The starting design was a 94-residue minibinder, modelled against a CAP domain-containing protein from Qipengyuania.

Target sequence: MSDRQASHILALHNREREALGLPKLKWNRALEREAKQWGHELASMGRLQHADNAVRNGTGENLWMGTAGQWPVETMVNMFIDEKRHYRHGNFPEISRTGRWADVAHYTQVIWRDTQEVGCSVVNDHGWDVLVCRYWPAGNVWGRKAY

Starting design: SLAPLYKILDRVDKFLDNYDESKIEELKDFIVKQLKKAGIDEKKIEKAVKEVVKILLKGHEKGKEANVIFQLIKQVIFLAAGRPVTMAPSNEKQ

Predicted starting complex, target first:
Amino acid sequence: MSDRQASHILALHNREREALGLPKLKWNRALEREAKQWGHELASMGRLQHADNAVRNGTGENLWMGTAGQWPVETMVNMFIDEKRHYRHGNFPEISRTGRWADVAHYTQVIWRDTQEVGCSVVNDHGWDVLVCRYWPAGNVWGRKAY
Amino acid sequence: SLAPLYKILDRVDKFLDNYDESKIEELKDFIVKQLKKAGIDEKKIEKAVKEVVKILLKGHEKGKEANVIFQLIKQVIFLAAGRPVTMAPSNEKQ
Repeated sequence: MSDRQASHILALHNREREALGLPKLKWNRALEREAKQWGHELASMGRLQHADNAVRNGTGENLWMGTAGQWPVETMVNMFIDEKRHYRHGNFPEISRTGRWADVAHYTQVIWRDTQEVGCSVVNDHGWDVLVCRYWPAGNVWGRKAY
Repeated sequence: SLAPLYKILDRVDKFLDNYDESKIEELKDFIVKQLKKAGIDEKKIEKAVKEVVKILLKGHEKGKEANVIFQLIKQVIFLAAGRPVTMAPSNEKQ
């Protein structure tokens, strides 16, 4: 993934975090490489699936998939961030006005205060574009607030 | 319009609540009808329906929870319609 795309993805995360007074995330190249590997697996399968907890080793994960060549990376990341329209502040998983934590859980990972690092990759393979983002330490911890 | 896709999801949900393998052909015909209404081309419809049936049969055979089977089918239907999908994690343990 190009340095320009990496910087753009990072800037989208940090713009939202700064608006909330949260520390900026730093980019992690190892997380990026792991995200790339998983993204190719997902593209090969033609569907989304979270990597096993043992493989993720304490990292969080946001996933996006769509038809290859149809979507800019900004749209992909904004599909995580736009979940904020349903967000209510509180202890995870009681963080959605809809009553369903999954409706906002990509967003709460983006704004998770204790998360320090992010690494993402967009892969183009098997007719799909797949965005994988890995976060360390993992957010969305049950019983805790995002910030 | 996404209305045909949500009609498919409603019917799949009902099928999973009262699973009856003898009704799979009727379900397939309904899904085909709705994907055609959504303007999806015939090759994509055939591929999607084949995958949906595979998920239903294999998921039931392996005793997968209805919710898991439903989410897999939802991805297939929405991707076939050219819609992107996301998947949120659960981190019940730190």

The binder sat on the target through its fourth helix and the stretch that follows it. From the helix, Q75 hydrogen-bonded to the backbone of target L48, and L79 touched target M65 and W128. Binder P84 nestled against target W64, W71 and M79, leading into a short strand (V85 to P89) that ran past target M65, H106 and H50. The binder's tail reached target W101, G139 and W142.

All structures and binding effects here were computational predictions, with no experimental measurements behind them.

## Trial 1: positions 15 and 70

In this binder, F15→L + F70→Y was predicted to boost binding greatly. Position 15, in the first helix, made no lasting contact with the target before or after. In the fourth helix, F70 had made none either, but Y70 lay against target R100. Nearby, binder E65 gained contact with target W101, and binder N67 hydrogen-bonded to the backbone of target W101 and A102. Tyrosine's polar ring may suit an arginine neighbour, though neither mutation was tested alone. This design became the current lead.

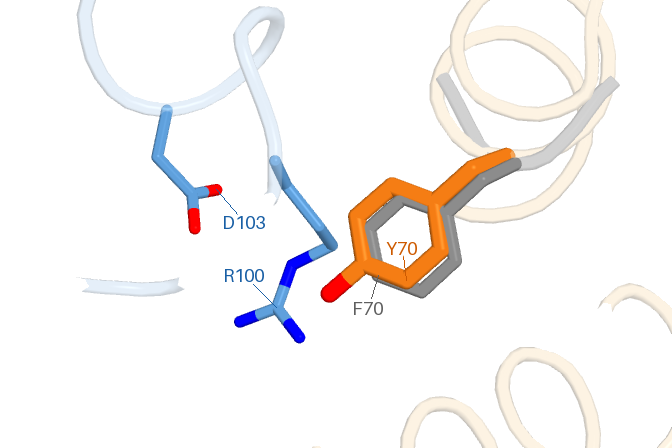
F70→Y beside target R100 and D103, with the old binder overlaid on the new pose, the old side chain gray, the new one orange and target residues blue. The close-ups each come from a single predicted structure, whose polar contacts are dashed; a bond that most other predictions lack is treated as absent in the text.

## Trial 2: positions 68 and 71

Taken as a pair, V68→P + Q71→I appeared to disfavor binding in the model. On the fourth helix, V68 had touched target W101 and Q71 had touched target A102. Neither replacement kept its contact, and binder E65 also let go of W101. Proline lacks a backbone NH and may have disturbed the helix, although isoleucine could share the blame. Both mutations were dropped.

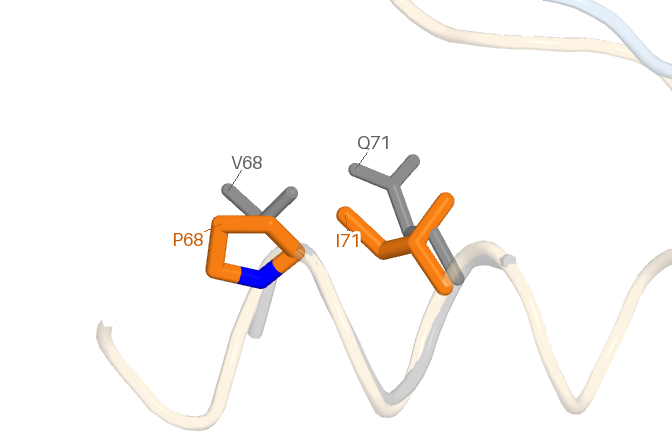
V68→P + Q71→I, with the old binder overlaid on the new pose and no target residue near enough to draw.

## Trial 3: positions 67 and 84

After N67→T + P84→L, the binder showed a large loss in predicted affinity relative to the current lead. N67 had hydrogen-bonded to the backbone of target W101 and A102, while P84 had rested among target W64, W71 and M79. The variant could not be placed reliably on the target, so its contacts were unknown. Altering two separate anchors at once may have been too much, and the pair was discarded.

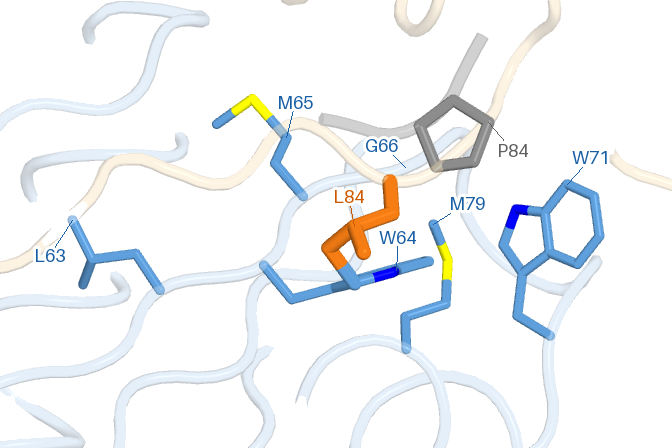
P84→L among target W64, W71 and M79.

## Trial 4: positions 65 and 91

In this binder, E65→R + N91→H sharply reduced predicted binding. E65, in the loop before the fourth helix, had hydrogen-bonded to target W101 and touched target W142; arginine held neither. In the tail, H91 traded asparagine's hydrogen bonds to the backbone of target G139 and N140 for contact with target F92 and W142. Either lost set of bonds could have mattered, and neither mutation was kept.

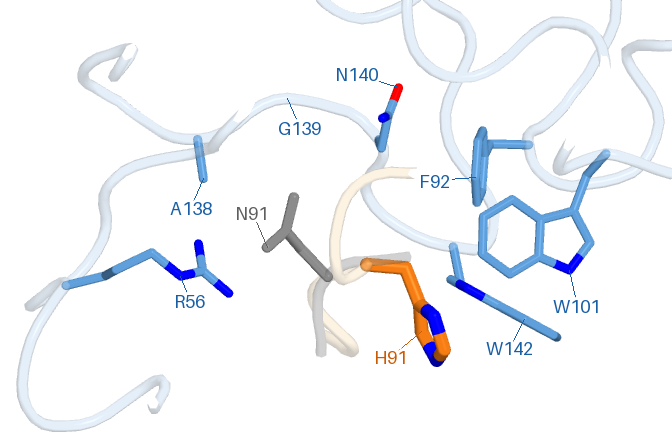
N91→H near target F92, G139, N140 and W142.

## Trial 5: position 65

Taken on its own, E65→D appeared to favor binding in the model. Aspartate kept the hydrogen bond and contact with target W101, while losing the contact with target W142. No new interaction explained the gain, but a shorter acid has less flexibility to give up when it accepts a hydrogen bond. D65 joined the current lead.

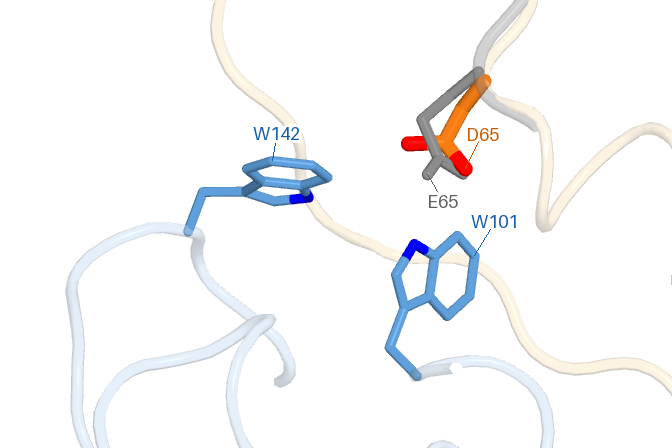
E65→D beside target W101 and W142.

## Trial 6: position 84

After P84→N, predicted affinity fell far below that of the current lead. Asparagine touched the same target residues, W64, W71 and M79, although binder T86 lost contact with M79. A polar amide probably suited this greasy patch poorly, and proline's ring may also have held the turn into the strand in shape. Proline stayed.

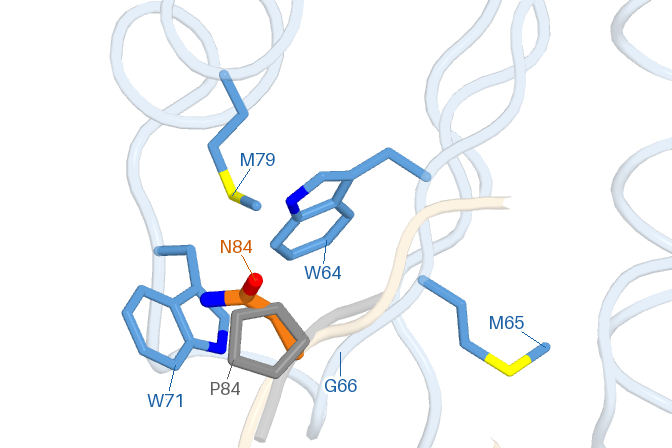
P84→N against target W64, W71 and M79.

## Trial 7: positions 88 and 90

In this binder, A88→L + S90→A was predicted to weaken binding greatly. On the strand, A88 had fitted against target A105 and H106, with backbone hydrogen bonds to target H50 and H106. Leucine kept the H50 bond but met target W101 instead. Position 90 left target F92, W101 and W142 for the area around H50 and E61. The whole pose moved, and binder D65 lost W101. Crowding at 88 was a plausible but unproven cause, and the pair was set aside.

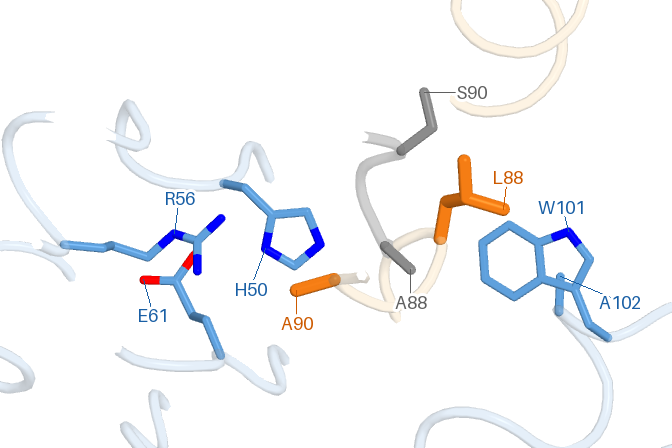
A88→L + S90→A near target H50, E61 and W101, with the old binder overlaid on the new pose.

## Trial 8: position 88

Taken on its own, A88→G appeared to disfavor binding strongly in the model. Glycine preserved both backbone hydrogen bonds but lost the snug contact with target A105 and H106, and binder D65 came away from target W101. Alanine's methyl group probably filled a small space and steadied the strand, so it was retained.

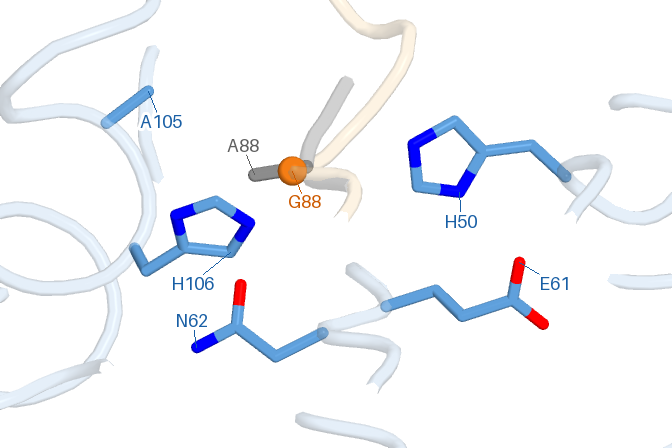
A88→G beside target H50, A105 and H106.

## Trial 9: positions 71 and 90

After Q71→E + S90→G, the binder showed a steep drop in predicted affinity. E71 still touched target A102 but put a negative charge close to target D103. G90 gave up serine's hydrogen bond to target W142 and its aromatic contacts, bonding instead to target H50 through its backbone. Charge repulsion and a looser tail were both plausible costs, and the current lead stood.

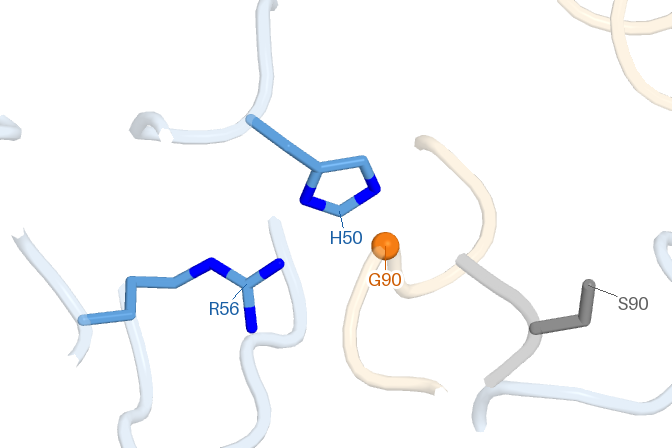
S90→G near target H50 and R56, with the old binder overlaid on the new pose.

## Trial 10: position 91

In this binder, N91→T greatly reduced predicted binding. Asparagine had paired backbone to backbone with target N140 and W142 and hydrogen-bonded to the backbone of target G139. Threonine lost that arrangement, lying against target F92, W101 and N140 with a hydrogen bond to W142. The binder changed pose, and its D65 lost target W101. Branching close to the backbone may have hindered the pairing, and the mutation was dropped.

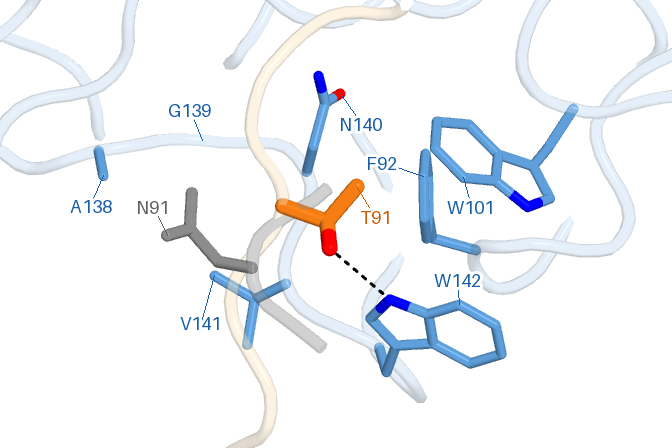
N91→T among target F92, W101, N140 and W142.

## Trial 11: positions 13 and 89

Taken together, D13→S + P89→S appeared to favor binding in the model. In the first helix, S13 gave up a salt bridge with target R100 and only grazed it. At the strand's end, S89 kept proline's backbone bond to target N140 and added hydrogen bonds to target H50 and the backbone of target E61. Serine offers a backbone NH and a hydroxyl that proline lacks, which makes position 89 the likelier source of the gain, though it was not isolated. Both mutations entered the current lead.

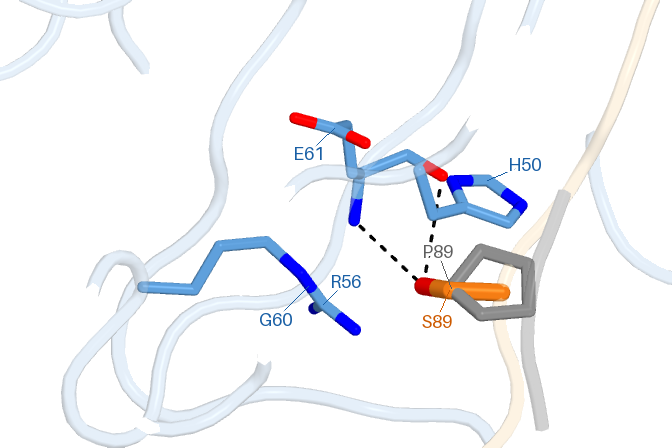
P89→S beside target H50, G60 and E61.

## Trial 12: positions 90 and 92

After S90→P + E92→R, predicted affinity was about level with the current lead. P90 lost serine's hydrogen bond to target W142 but lay against target F92, W101 and W142, so ring contacts may have compensated. Binder position 92 touched W142 with either charge. With no clear gain, neither mutation was adopted.

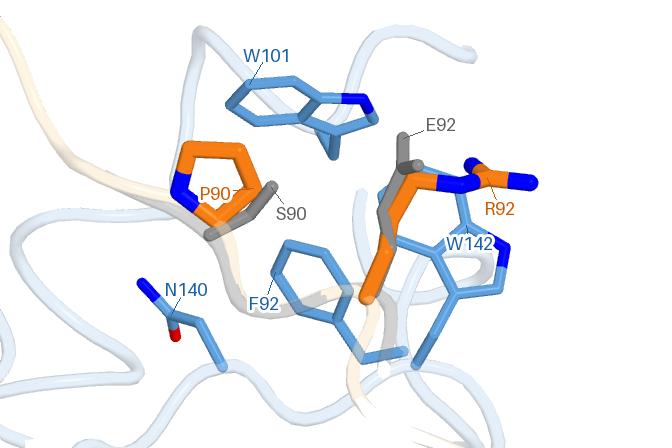
S90→P + E92→R near target F92, W101 and W142.

## Trial 13: positions 13 and 75

In this binder, S13→D + Q75→K was predicted to reduce binding severely. The restored aspartate did not recover its salt bridge with target R100. Q75 had lain against target R47 and L48 and hydrogen-bonded to the L48 backbone; lysine lost all of this, perhaps repelled by R47. Since earlier leads had carried D13, lysine was the stronger suspect. The pair was rejected.

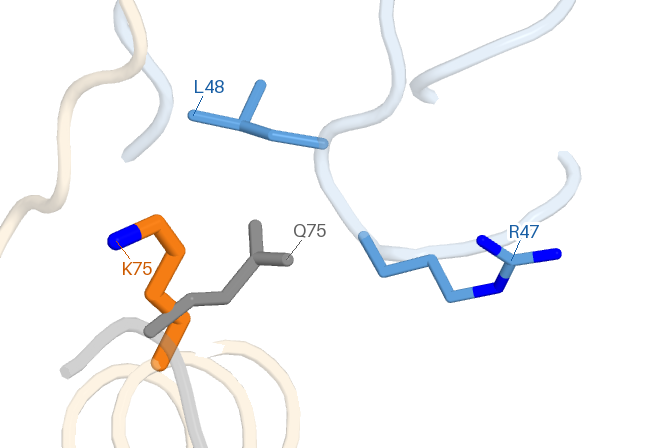
Q75→K near target R47 and L48.

## Trial 14: positions 84 and 86

Taken as a pair, P84→L + T86→W appeared to disfavor binding strongly in the model. L84 lost proline's seat among target W64, W71 and M79, only brushing target M65, G66 and W71. On the strand, W86 kept contact with target W64 and reached M79, but lost threonine's contacts with target F80 and H106. The larger side chains probably fitted this surface poorly, and neither was kept.

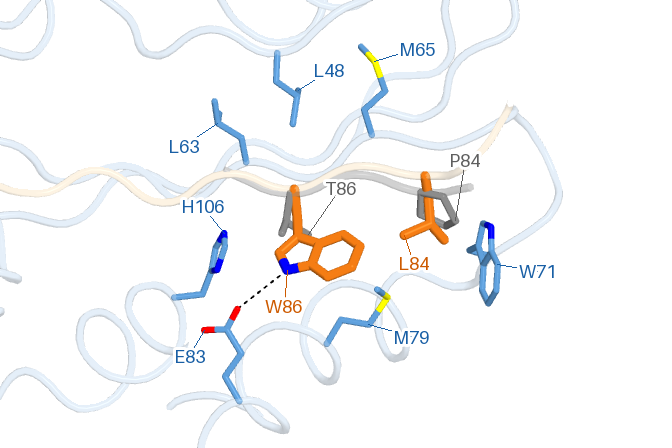
P84→L + T86→W near target M65, W71, M79 and H106.

## Trial 15: position 91

After N91→F, the binder showed rough parity with the current lead in predicted affinity. Phenylalanine preserved the backbone pairing with target N140 and W142 and the contact with target V141, and also reached target A138. Set beside threonine, this suggested that the pairing mattered more than side-chain polarity. N91 remained.

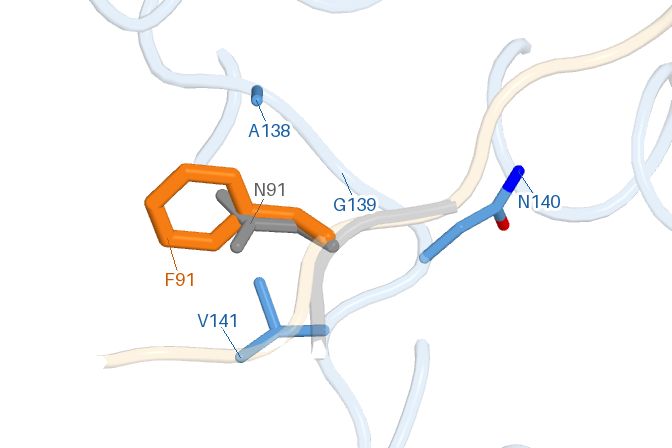
N91→F beside target A138, N140 and V141.

## Trial 16: position 89

In this binder, S89→T left predicted binding essentially unchanged. Threonine reproduced serine's hydrogen bonds to target H50, E61 and N140, and added some contact with E61. Both residues offer the same NH and hydroxyl, so the extra methyl apparently mattered little. Serine stayed.

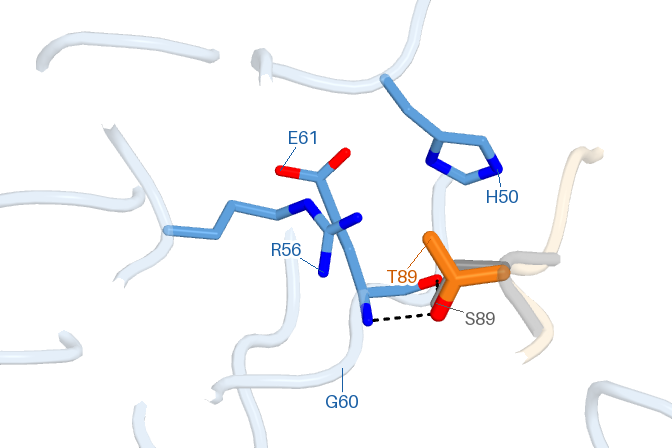
S89→T beside target H50, G60 and E61.

## Trial 17: positions 88 and 91

Taken together, A88→L + N91→H appeared to disfavor binding in the model. L88 kept alanine's contacts and also reached target W101. H91 preserved the backbone pairing with target N140 and W142, while exchanging contact with target V141 for A138. The contacts did not explain the loss, though a tight fit for leucine was possible. Neither mutation was carried forward.

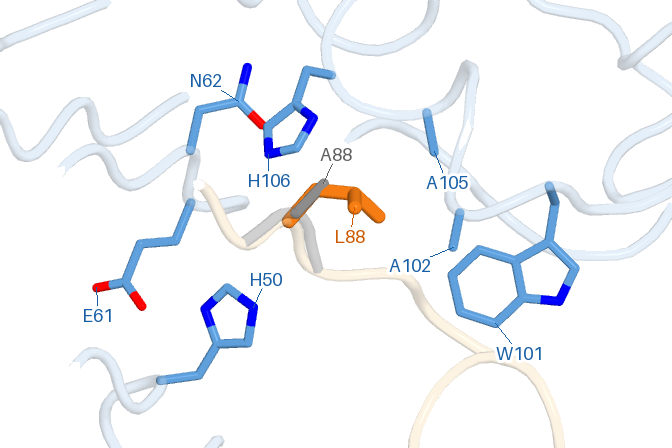
A88→L near target W101, A105 and H106.

## The final design

The best design came from trial 11 and carried D13→S + F15→L + E65→D + F70→Y + P89→S. It was predicted to bind far better than the start, with a confidently modelled interface.

Final design: SLAPLYKILDRVSKLLDNYDESKIEELKDFIVKQLKKAGIDEKKIEKAVKEVVKILLKGHEKGKDANVIYQLIKQVIFLAAGRPVTMASSNEKQ

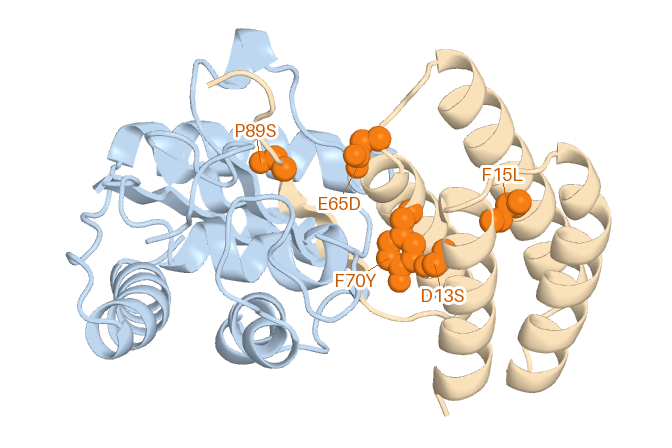
The whole final complex, with the target pale blue, the binder pale orange and side chains that differ from the start as orange spheres.

## What the predictions favored

The predictions favored a binder strand that hydrogen-bonded along target M65, L63, H106, H50 and E61, with compact side chains fitted beside it. On the binder, that meant proline at 84 against the target's tryptophans, threonine at 86, alanine at 88, and serine or threonine at 89. The tail did best when it touched the target's aromatic residues through serine or proline at 90 and kept its backbone pairing through asparagine or phenylalanine at 91.

A second anchor lay around target R100, W101 and A102, where the favored binder residues were a short acid at 65, asparagine at 67, valine at 68 and neutral glutamine at 71. Binder D17 formed the final salt bridge with target R100, and Q75 held the backbone of target L48. Y70 arrived with a large predicted gain, but its own contact did not persist in the final model.

The clearest changes to avoid in the binder, each tested alone, were asparagine at 84, glycine at 88 and threonine at 91. Paired mutations also argued, less directly, against bulk at 84, 86 or 88, proline at 68, positive charge at 65 or 75, and an acid at 71 beside target D103.